# Antibody variants against a PhzF family protein

The target was a PhzF family phenazine biosynthesis protein from Peribacillus frigoritolerans.

Target sequence: MELTIINTFTDQPFKGNPAAVCLHTGESDSEWMQRIAKEINMPVTAFIQPHNGEWKLRWFTPSIEILICGHGTLASSFFLWDKGYVPRNQPIAYQTKSGLLIAKFVDGMVQLEFPSLREKETAALIY

Starting antibody Fv, with VH and VL each numbered sequentially: VH: EVQLVESGGGLVQPKGSLKLSCAASGFTFSDYYMNWVRQAPGKGLEWVARIESKSQDYVTYYADSVKDRFTISRDDSQSMLYLQMNNLKTEDTAMYYCVRAGFAYWGQGTSVTVSS VL: DIQMTQSPASLSASVGETVTITCRASGNIGKNLAWFQQKQGKSPQLLVYNVPFLADGVPSRFSGSGSGTQYSLKINSLQPEDFGSYYCQHTYSYPYTFGGGTKLEIK

Backbone model:
Amino acid sequence: MELTIINTFTDQPFKGNPAAVCLHTGESDSEWMQRIAKEINMPVTAFIQPHNGEWKLRWFTPSIEILICGHGTLASSFFLWDKGYVPRNQPIAYQTKSGLLIAKFVDGMVQLEFPSLREKETAALIY
Amino acid sequence: EVQLVESGGGLVQPKGSLKLSCAASGFTFSDYYMNWVRQAPGKGLEWVARIESKSQDYVTYYADSVKDRFTISRDDSQSMLYLQMNNLKTEDTAMYYCVRAGFAYWGQGTSVTVSS
Amino acid sequence: DIQMTQSPASLSASVGETVTITCRASGNIGKNLAWFQQKQGKSPQLLVYNVPFLADGVPSRFSGSGSGTQYSLKINSLQPEDFGSYYCQHTYSYPYTFGGGTKLEIK
């Protein structure tokens, strides 16, 4: 397990929107992730799981799992590019409970391509 | 379960053409970029081509050895990957594998022999 | 283009031994390196991806390591099913080149 706190959405010190990023391997259940997110106690903890050359991504607040989180996805993407897991000129494709989520590094910024969402399914989404 | 089944290989003369197919099942084909990888008899592996998913505008990439002679394409509605091979050379003789993004899933291959 | 130099080209070992296969990249590829096993007459099988992660079903006696330009695949306590060919591959930039391969044979 590798844990990192990422400050996103700013080029100014101490003005970002922090998220925790947890890289983990092996079988982990939702209770384990929720316990970790509660202990970390950040607005969101993103859990990245490498699996057979792909990336799985889930997001937890300290109290619940949420279905999609733009902020947590940005933090996860910075982590993977910064640590060298994905070259910056390649998009990252995340398998999520809400479908395929694409992150691209374009002109020094991260662009996210979100799946289409149904109104009922978006009640827990954070952008 | 993920399955990739190649077809369309065979014997062809130099400067001839051949089109390979790969039928995909067991996953949402349109979400994945796809590759062709080949292996000449008794030799190592050579990446041939990649085609991106729809979300990446189907962008294609080719190895220099096949550029301008081979065309990778896909039909997401049929879950099919294709490789059009033109102006074939004897050095194109190989087993051709259909390979999904991440390189965890390979077909069994289809054999292409270019011989005069 | 980034070239992968794999060594040794062939290797003989006995069951129970530990072996190491190496790859050198001609440029920095970070963690974008994979290892494959290929048994004669079969398709390649993914062993390691994005160094050091193991693919599903791969025994823990396999391990990948390295970063930058130097990479290793280590196989502890060889088993009869481990003999065959091994390839590294980078996925950093096009073209995605493979190493030349290592044939691991029983002594």

All structures and binding changes here are predictions from a computational model, not measurements.

## VL aromatics and the base of CDR-H3

The first variant had leucine in place of VL Phe53 and arginine in place of VL Tyr92. It scored far below the starting design. In CDR-L2, Phe53 had rested against the target's Leu23, Thr25, Pro50 and Tyr85, while Tyr92 in CDR-L3 lay on target Pro87. The variant could not be placed reliably, leaving it unclear which ring mattered more.

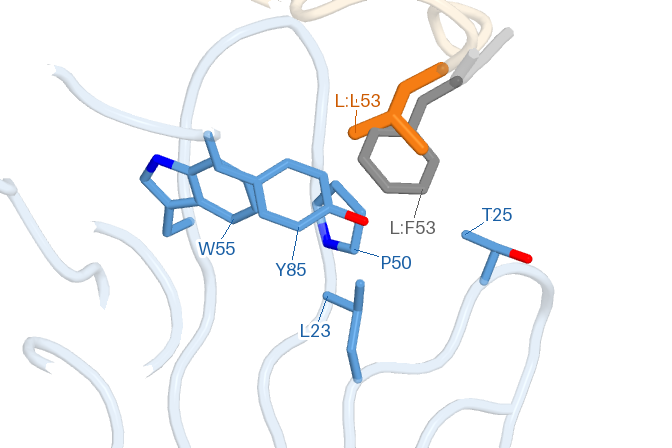
Leucine in place of VL Phe53 near Leu23, Thr25, Pro50 and Tyr85, with the old side chain gray, the new one orange and target residues blue. Here and below, any dashes link polar atoms that lie close in one sampled model; some don't hold up in repeat predictions, and the text doesn't count them.

Glycine in place of VH Arg100, with arginine in place of VH Tyr105, also scored far below the start. Both sit in CDR-H3, where Arg100 had formed a salt bridge with target Glu54 and Tyr105 had grazed target Asn52. No dependable pose emerged, so a positive charge elsewhere in the loop apparently did not replace the original one.

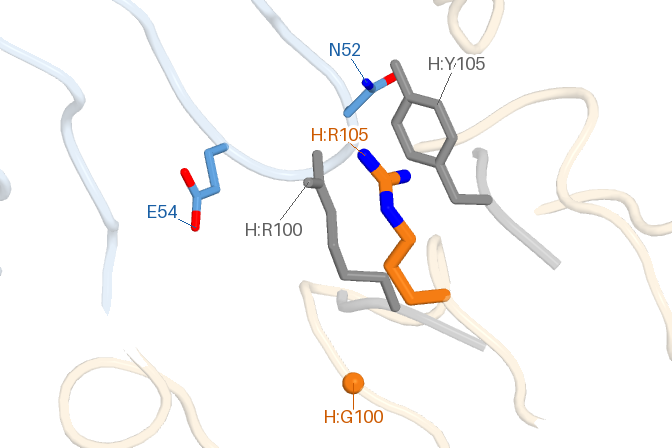
Glycine in place of VH Arg100 and arginine in place of VH Tyr105, with target Asn52 and Glu54.

## VH opposite Pro91 and Glu54

Phenylalanine in place of VH Glu52, in CDR-H2, scored about level with the start. The glutamate had no lasting target contact, whereas the ring settled against target Pro91, a natural nonpolar partner. Hydrogen bonds appeared from VH Gln56 to target Glu113 and from VL Tyr96 to target Gln90, but VH Tyr32 lost its bond to target Glu54. The starting design was retained.

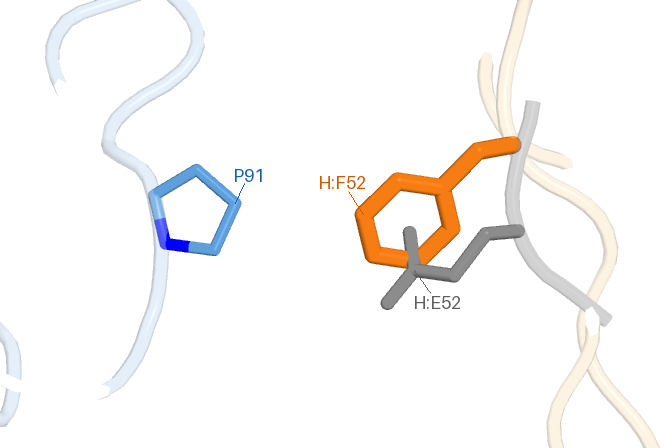
Phenylalanine in place of VH Glu52, with target Pro91.

The next variant paired phenylalanine in place of VH Glu52 with lysine in place of VH Tyr32, in CDR-H1. It scored above the start and became the best design so far. Phe52 again met target Pro91, and Lys32 replaced the tyrosine's hydrogen bond to target Glu54 with a salt bridge. Since phenylalanine alone had made little difference, the gain probably came from this charge pairing, at least with Phe52 present.

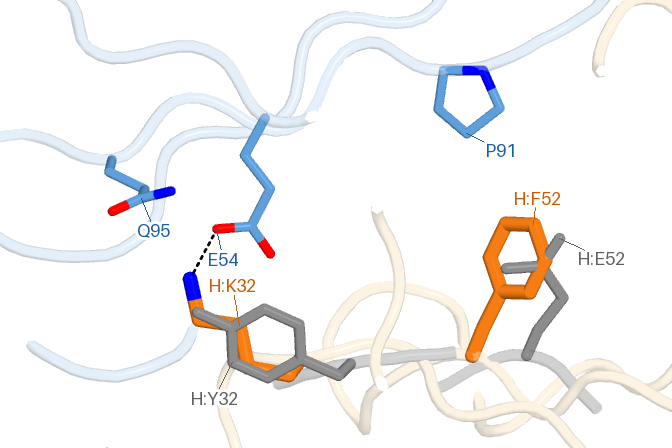
Lysine in place of VH Tyr32 and phenylalanine in place of VH Glu52, with target Glu54, Pro91 and Gln95.

## CDR-L1, CDR-H1 and CDR-H3

Aspartate in place of VH Gly102, glutamate in place of VH Tyr105 and leucine in place of VL Gly30 together scored far below the best design so far. The original VH residues had skimmed the target loop around Asn52, and VL Gly30 had skimmed target Gly84. New acids near target Glu54 may have been repelled, but the pose was too uncertain to tell.

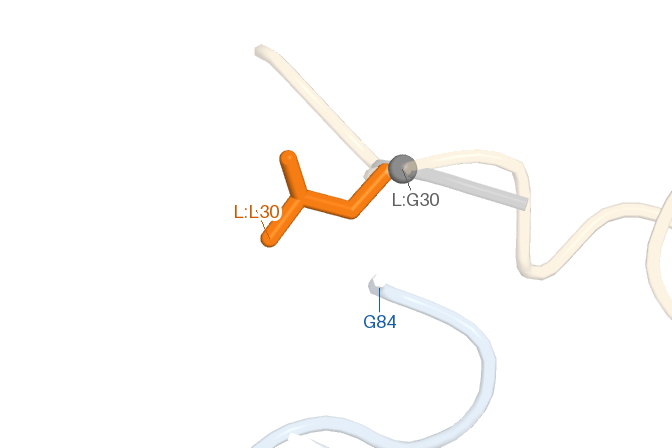
Leucine in place of VL Gly30 near target Gly84, with the variant laid onto the earlier design's pose.

On its own, arginine in place of VL Gly30 scored far below the best design so far. Like glycine, it only brushed target Gly84. Its CDR-L1 neighbor, VL Lys31, lost a backbone hydrogen bond to Gly84 and contact with target Tyr85, and VL Phe53 left target Leu23. In this setting the long side chain seemed to unsettle VL, despite new VH contacts with target Ala93 and Ile102.

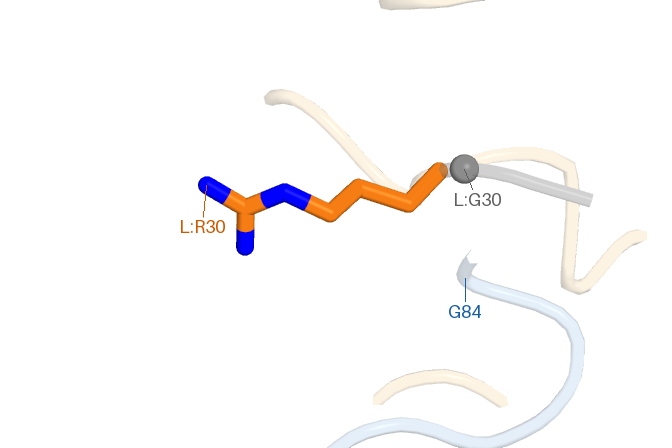
Arginine in place of VL Gly30, with target Gly84.

A variant with serine in place of VH Asp31 and phenylalanine in place of VH Tyr105 scored far below the best design so far. Serine kept the aspartate's contact with target Leu100. Phenylalanine, lacking the hydroxyl, lost the faint contact with target Asn52, and VL Phe53 again left target Leu23. These small changes did not readily explain so large a drop.

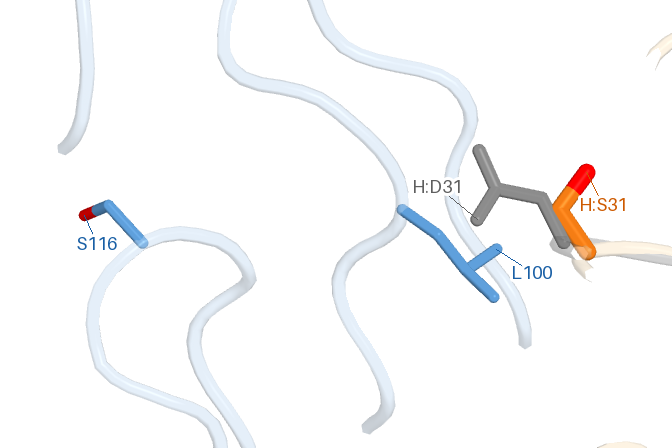
Serine in place of VH Asp31, with target Leu100 and Ser116.

Leucine in place of VH Asp31, serine in place of VH Gly102 and aspartate in place of VL Ser93 scored far below the best design so far as well. Leu31 stayed on target Leu100, Ser102 hydrogen-bonded to the target's Asn52 backbone and pressed on its Gly53, and Asp93 bonded to target Asn89. VL Phe53 lost target Leu23 once more. The added hydrogen bonds may have come at the cost of overall fit.

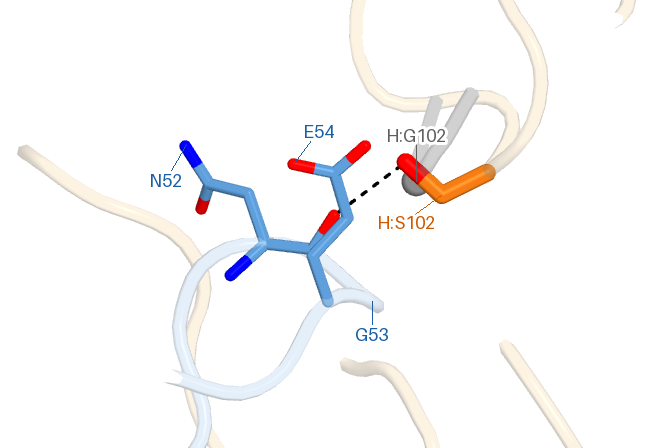
Serine in place of VH Gly102, with target Asn52, Gly53 and Glu54.

With serine in place of VH Ala101, in CDR-H3, the design scored above the best so far, and the substitution was kept. Alanine had only just reached target Glu54, while serine hydrogen-bonded to it. A hydroxyl adds little bulk, and it likely helped by giving the carboxylate a donor alongside VH Lys32 and Arg100.

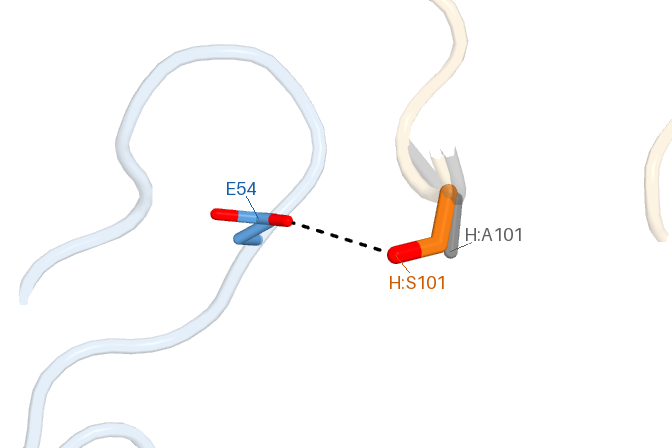
Serine in place of VH Ala101, with target Glu54.

## Around the target's Asn52 loop

Next came aspartate in place of VH Ser53, proline in place of VL Lys31 and arginine in place of VL Tyr49. The variant scored far below the best design so far and had no reliable pose. Ser53 had been marginal to target Leu100, but Lys31 had hydrogen-bonded to target Gly84 and Tyr85. Tyr49, a framework residue, had lain along target Pro50 to Gly53, bonding to the backbone. Proline lacks a backbone NH and arginine lacks a ring, so either could have disrupted these contacts.

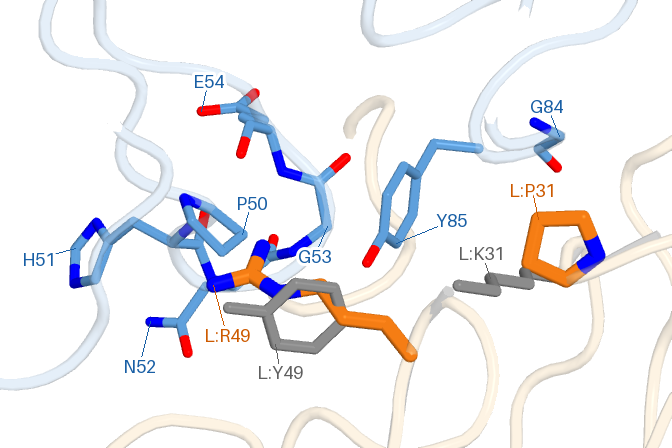
Arginine in place of VL Tyr49 and proline in place of VL Lys31, laid onto the earlier design's pose, with target Pro50 to Glu54, Gly84 and Tyr85.

Tyrosine in place of VH Lys32, alanine in place of VH Ser101 and serine in place of VH Gly102 scored far below the best design so far. The reversions removed a salt bridge and a hydrogen bond to target Glu54, and no trustworthy pose remained. This variant differed only by Ser102 from the earlier one carrying VH Phe52 alone, which suggested that position 102 had little room for a side chain.

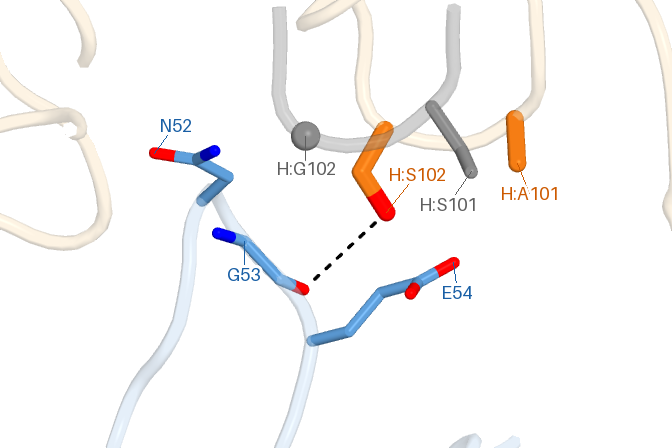
Serine in place of VH Gly102 and alanine in place of VH Ser101, with target Asn52, Gly53 and Glu54.

The combination of valine in place of VH Asp31, isoleucine in place of VL Tyr49 and alanine in place of VL Ser93 scored far below the best design so far. Val31 touched target Leu100 and Pro115, and Ala93 stayed at the fringe of target Gln90. Ile49 reached only target Pro50, forfeiting the tyrosine's backbone hydrogen bonds. VL Asp56 also lost its bonds to target Asn52, and VH Ser101 its bond to target Glu54. A loosened hold on this loop plausibly outweighed new VH contacts with target Pro91, Lys104 and Glu113.

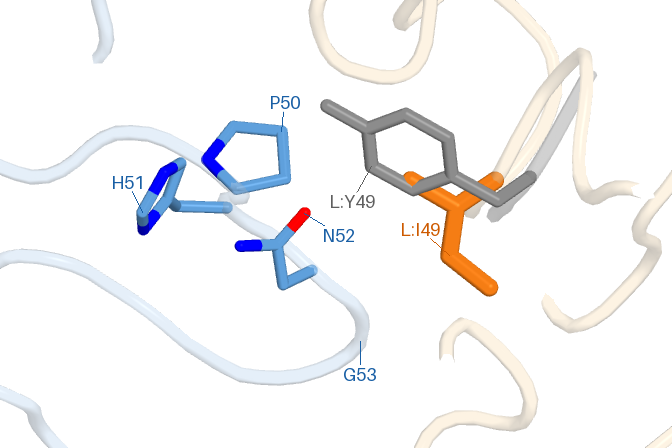
Isoleucine in place of VL Tyr49, with target Pro50, His51, Asn52 and Gly53.

## Near the target's Pro87 and Pro91

Tryptophan in place of VH Gln56, with leucine in place of VL Tyr92, scored far below the best design so far. Gln56 had lightly touched target Pro91, Ile102, Lys104 and Glu113, and Tyr92 had covered target Pro87 while its backbone bonded to target Gln90. Crowding by tryptophan or loss of the tyrosine ring could have been responsible, but the model found no convincing pose.

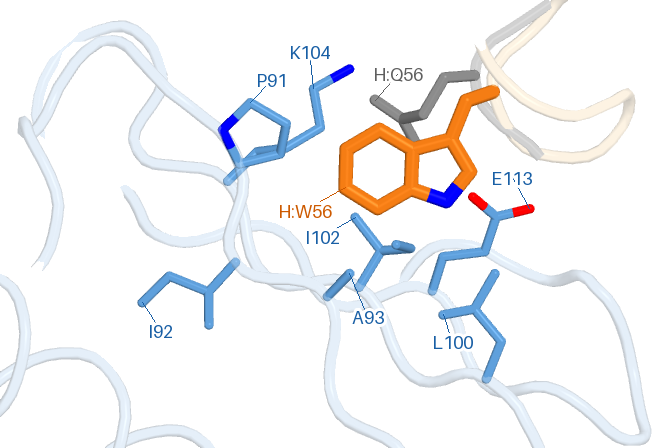
Tryptophan in place of VH Gln56, laid onto the earlier design's pose, with target Pro91, Ile102, Lys104 and Glu113.

Glutamate in place of VH Asp31, asparagine in place of VH Tyr33 and leucine in place of VH Phe52 scored about even with the best design so far and were not kept. Glu31 still met target Leu100. Asn33 and Leu52 made no steady contact where the rings had reached target Pro91, although VH Gln56 settled on target Ile102. This side of the interface appeared fairly tolerant.

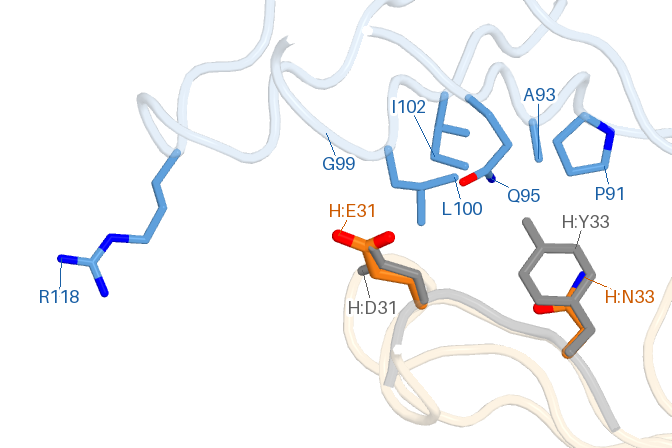
Glutamate in place of VH Asp31 and asparagine in place of VH Tyr33, with target Pro91, Ala93, Leu100 and Ile102.

## CDR-L1, CDR-L2 and the VH loops

Another variant had valine in place of VL Ile29, arginine in place of VL Gly30 and glutamate in place of VL Pro52. It scored above the best design so far, and all three were carried forward. Arg30 now lay against target Gly84 and hydrogen-bonded to the backbone of target Asp82, at the end of a helix. Val29, like isoleucine, made no steady contact, while Glu52 newly brushed target Tyr85. VH Tyr33 and Gln56 closed onto target Pro91, and VH Tyr105 bonded to target Asn52. Arginine had fared poorly alone, so its new surroundings may have accommodated it, though no single substitution could be credited.

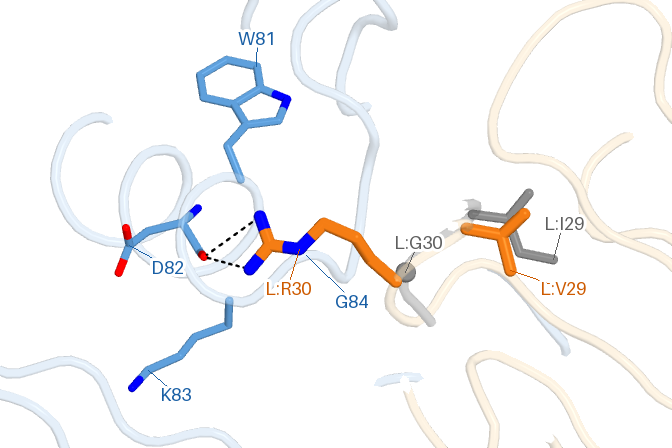
Arginine in place of VL Gly30 and valine in place of VL Ile29, with target Trp81, Asp82, Lys83 and Gly84.

Glutamate in place of VH Gln56, together with serine in place of VH Arg100, scored below the best design so far. Glu56 kept contact with target Pro91 and gained a salt bridge to target Lys104, but sat close to the like-charged target Glu113. Ser100 lost the arginine's salt bridge to target Glu54, and VH Tyr105 lost its bond to target Asn52. The new charge pair apparently did not cover these costs.

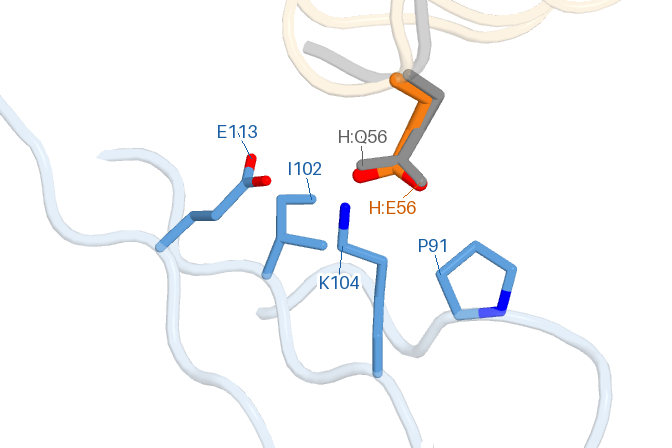
Glutamate in place of VH Gln56, with target Pro91, Ile102, Lys104 and Glu113.

Glycine in place of VL Phe53 scored far below the best design so far. Contact with target Leu23, Thr25, Pro50 and Tyr85 vanished with the ring. VL Arg30 also let go of target Asp82, VH Tyr33 of target Pro91 and VH Tyr105 of target Asn52. This lone substitution suggested that filling the largely nonpolar patch steadied the whole interface.

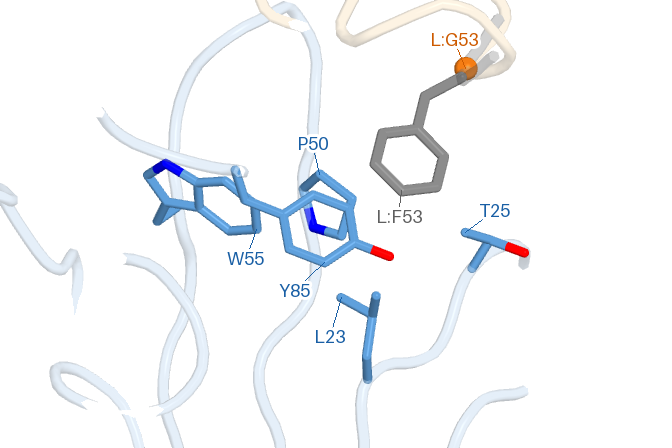
Glycine in place of VL Phe53, with target Leu23, Thr25, Pro50 and Tyr85.

## What the predictions favor

The best design overall carried VH Lys32, Phe52 and Ser101 with VL Val29, Arg30 and Glu52. It scored far above the start, with a confidently predicted interface.

Final sequence: VH: EVQLVESGGGLVQPKGSLKLSCAASGFTFSDKYMNWVRQAPGKGLEWVARIFSKSQDYVTYYADSVKDRFTISRDDSQSMLYLQMNNLKTEDTAMYYCVRSGFAYWGQGTSVTVSS VL: DIQMTQSPASLSASVGETVTITCRASGNVRKNLAWFQQKQGKSPQLLVYNVEFLADGVPSRFSGSGSGTQYSLKINSLQPEDFGSYYCQHTYSYPYTFGGGTKLEIK

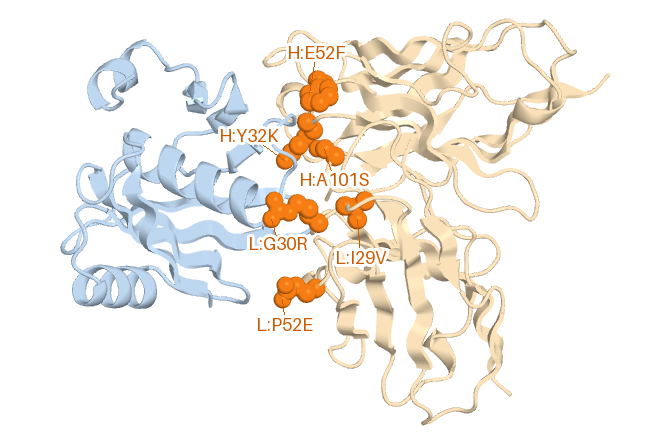
The final complex, with the target pale blue, the binder pale orange and side chains that differ from the start as orange spheres.

The predictions favor positive charges facing target Glu54, supplied by VH Lys32 and Arg100. A small donor at VH 101 also helped, although its hydrogen bond was not a steady feature of the final model. They favor an aromatic ring at VL 53 for the target's Leu23, Thr25, Pro50 and Tyr85 patch, and VL Tyr49 and Asp56 for hydrogen bonding along the target's Asn52 loop. VL Lys31 and Asn32 held the target's Gly84 backbone, and VL Tyr92 covered its Pro87. VL Arg30 was favored only in the design that also had VL Val29 and Glu52.

The VH rings near target Pro91 looked more replaceable. Predicted binding suffered in variants that removed VL Phe53, Tyr49 or Tyr92, dropped VH Arg100, or put a side chain at VH Gly102. Most of those carried several substitutions, so the evidence was firmest for keeping VL Phe53.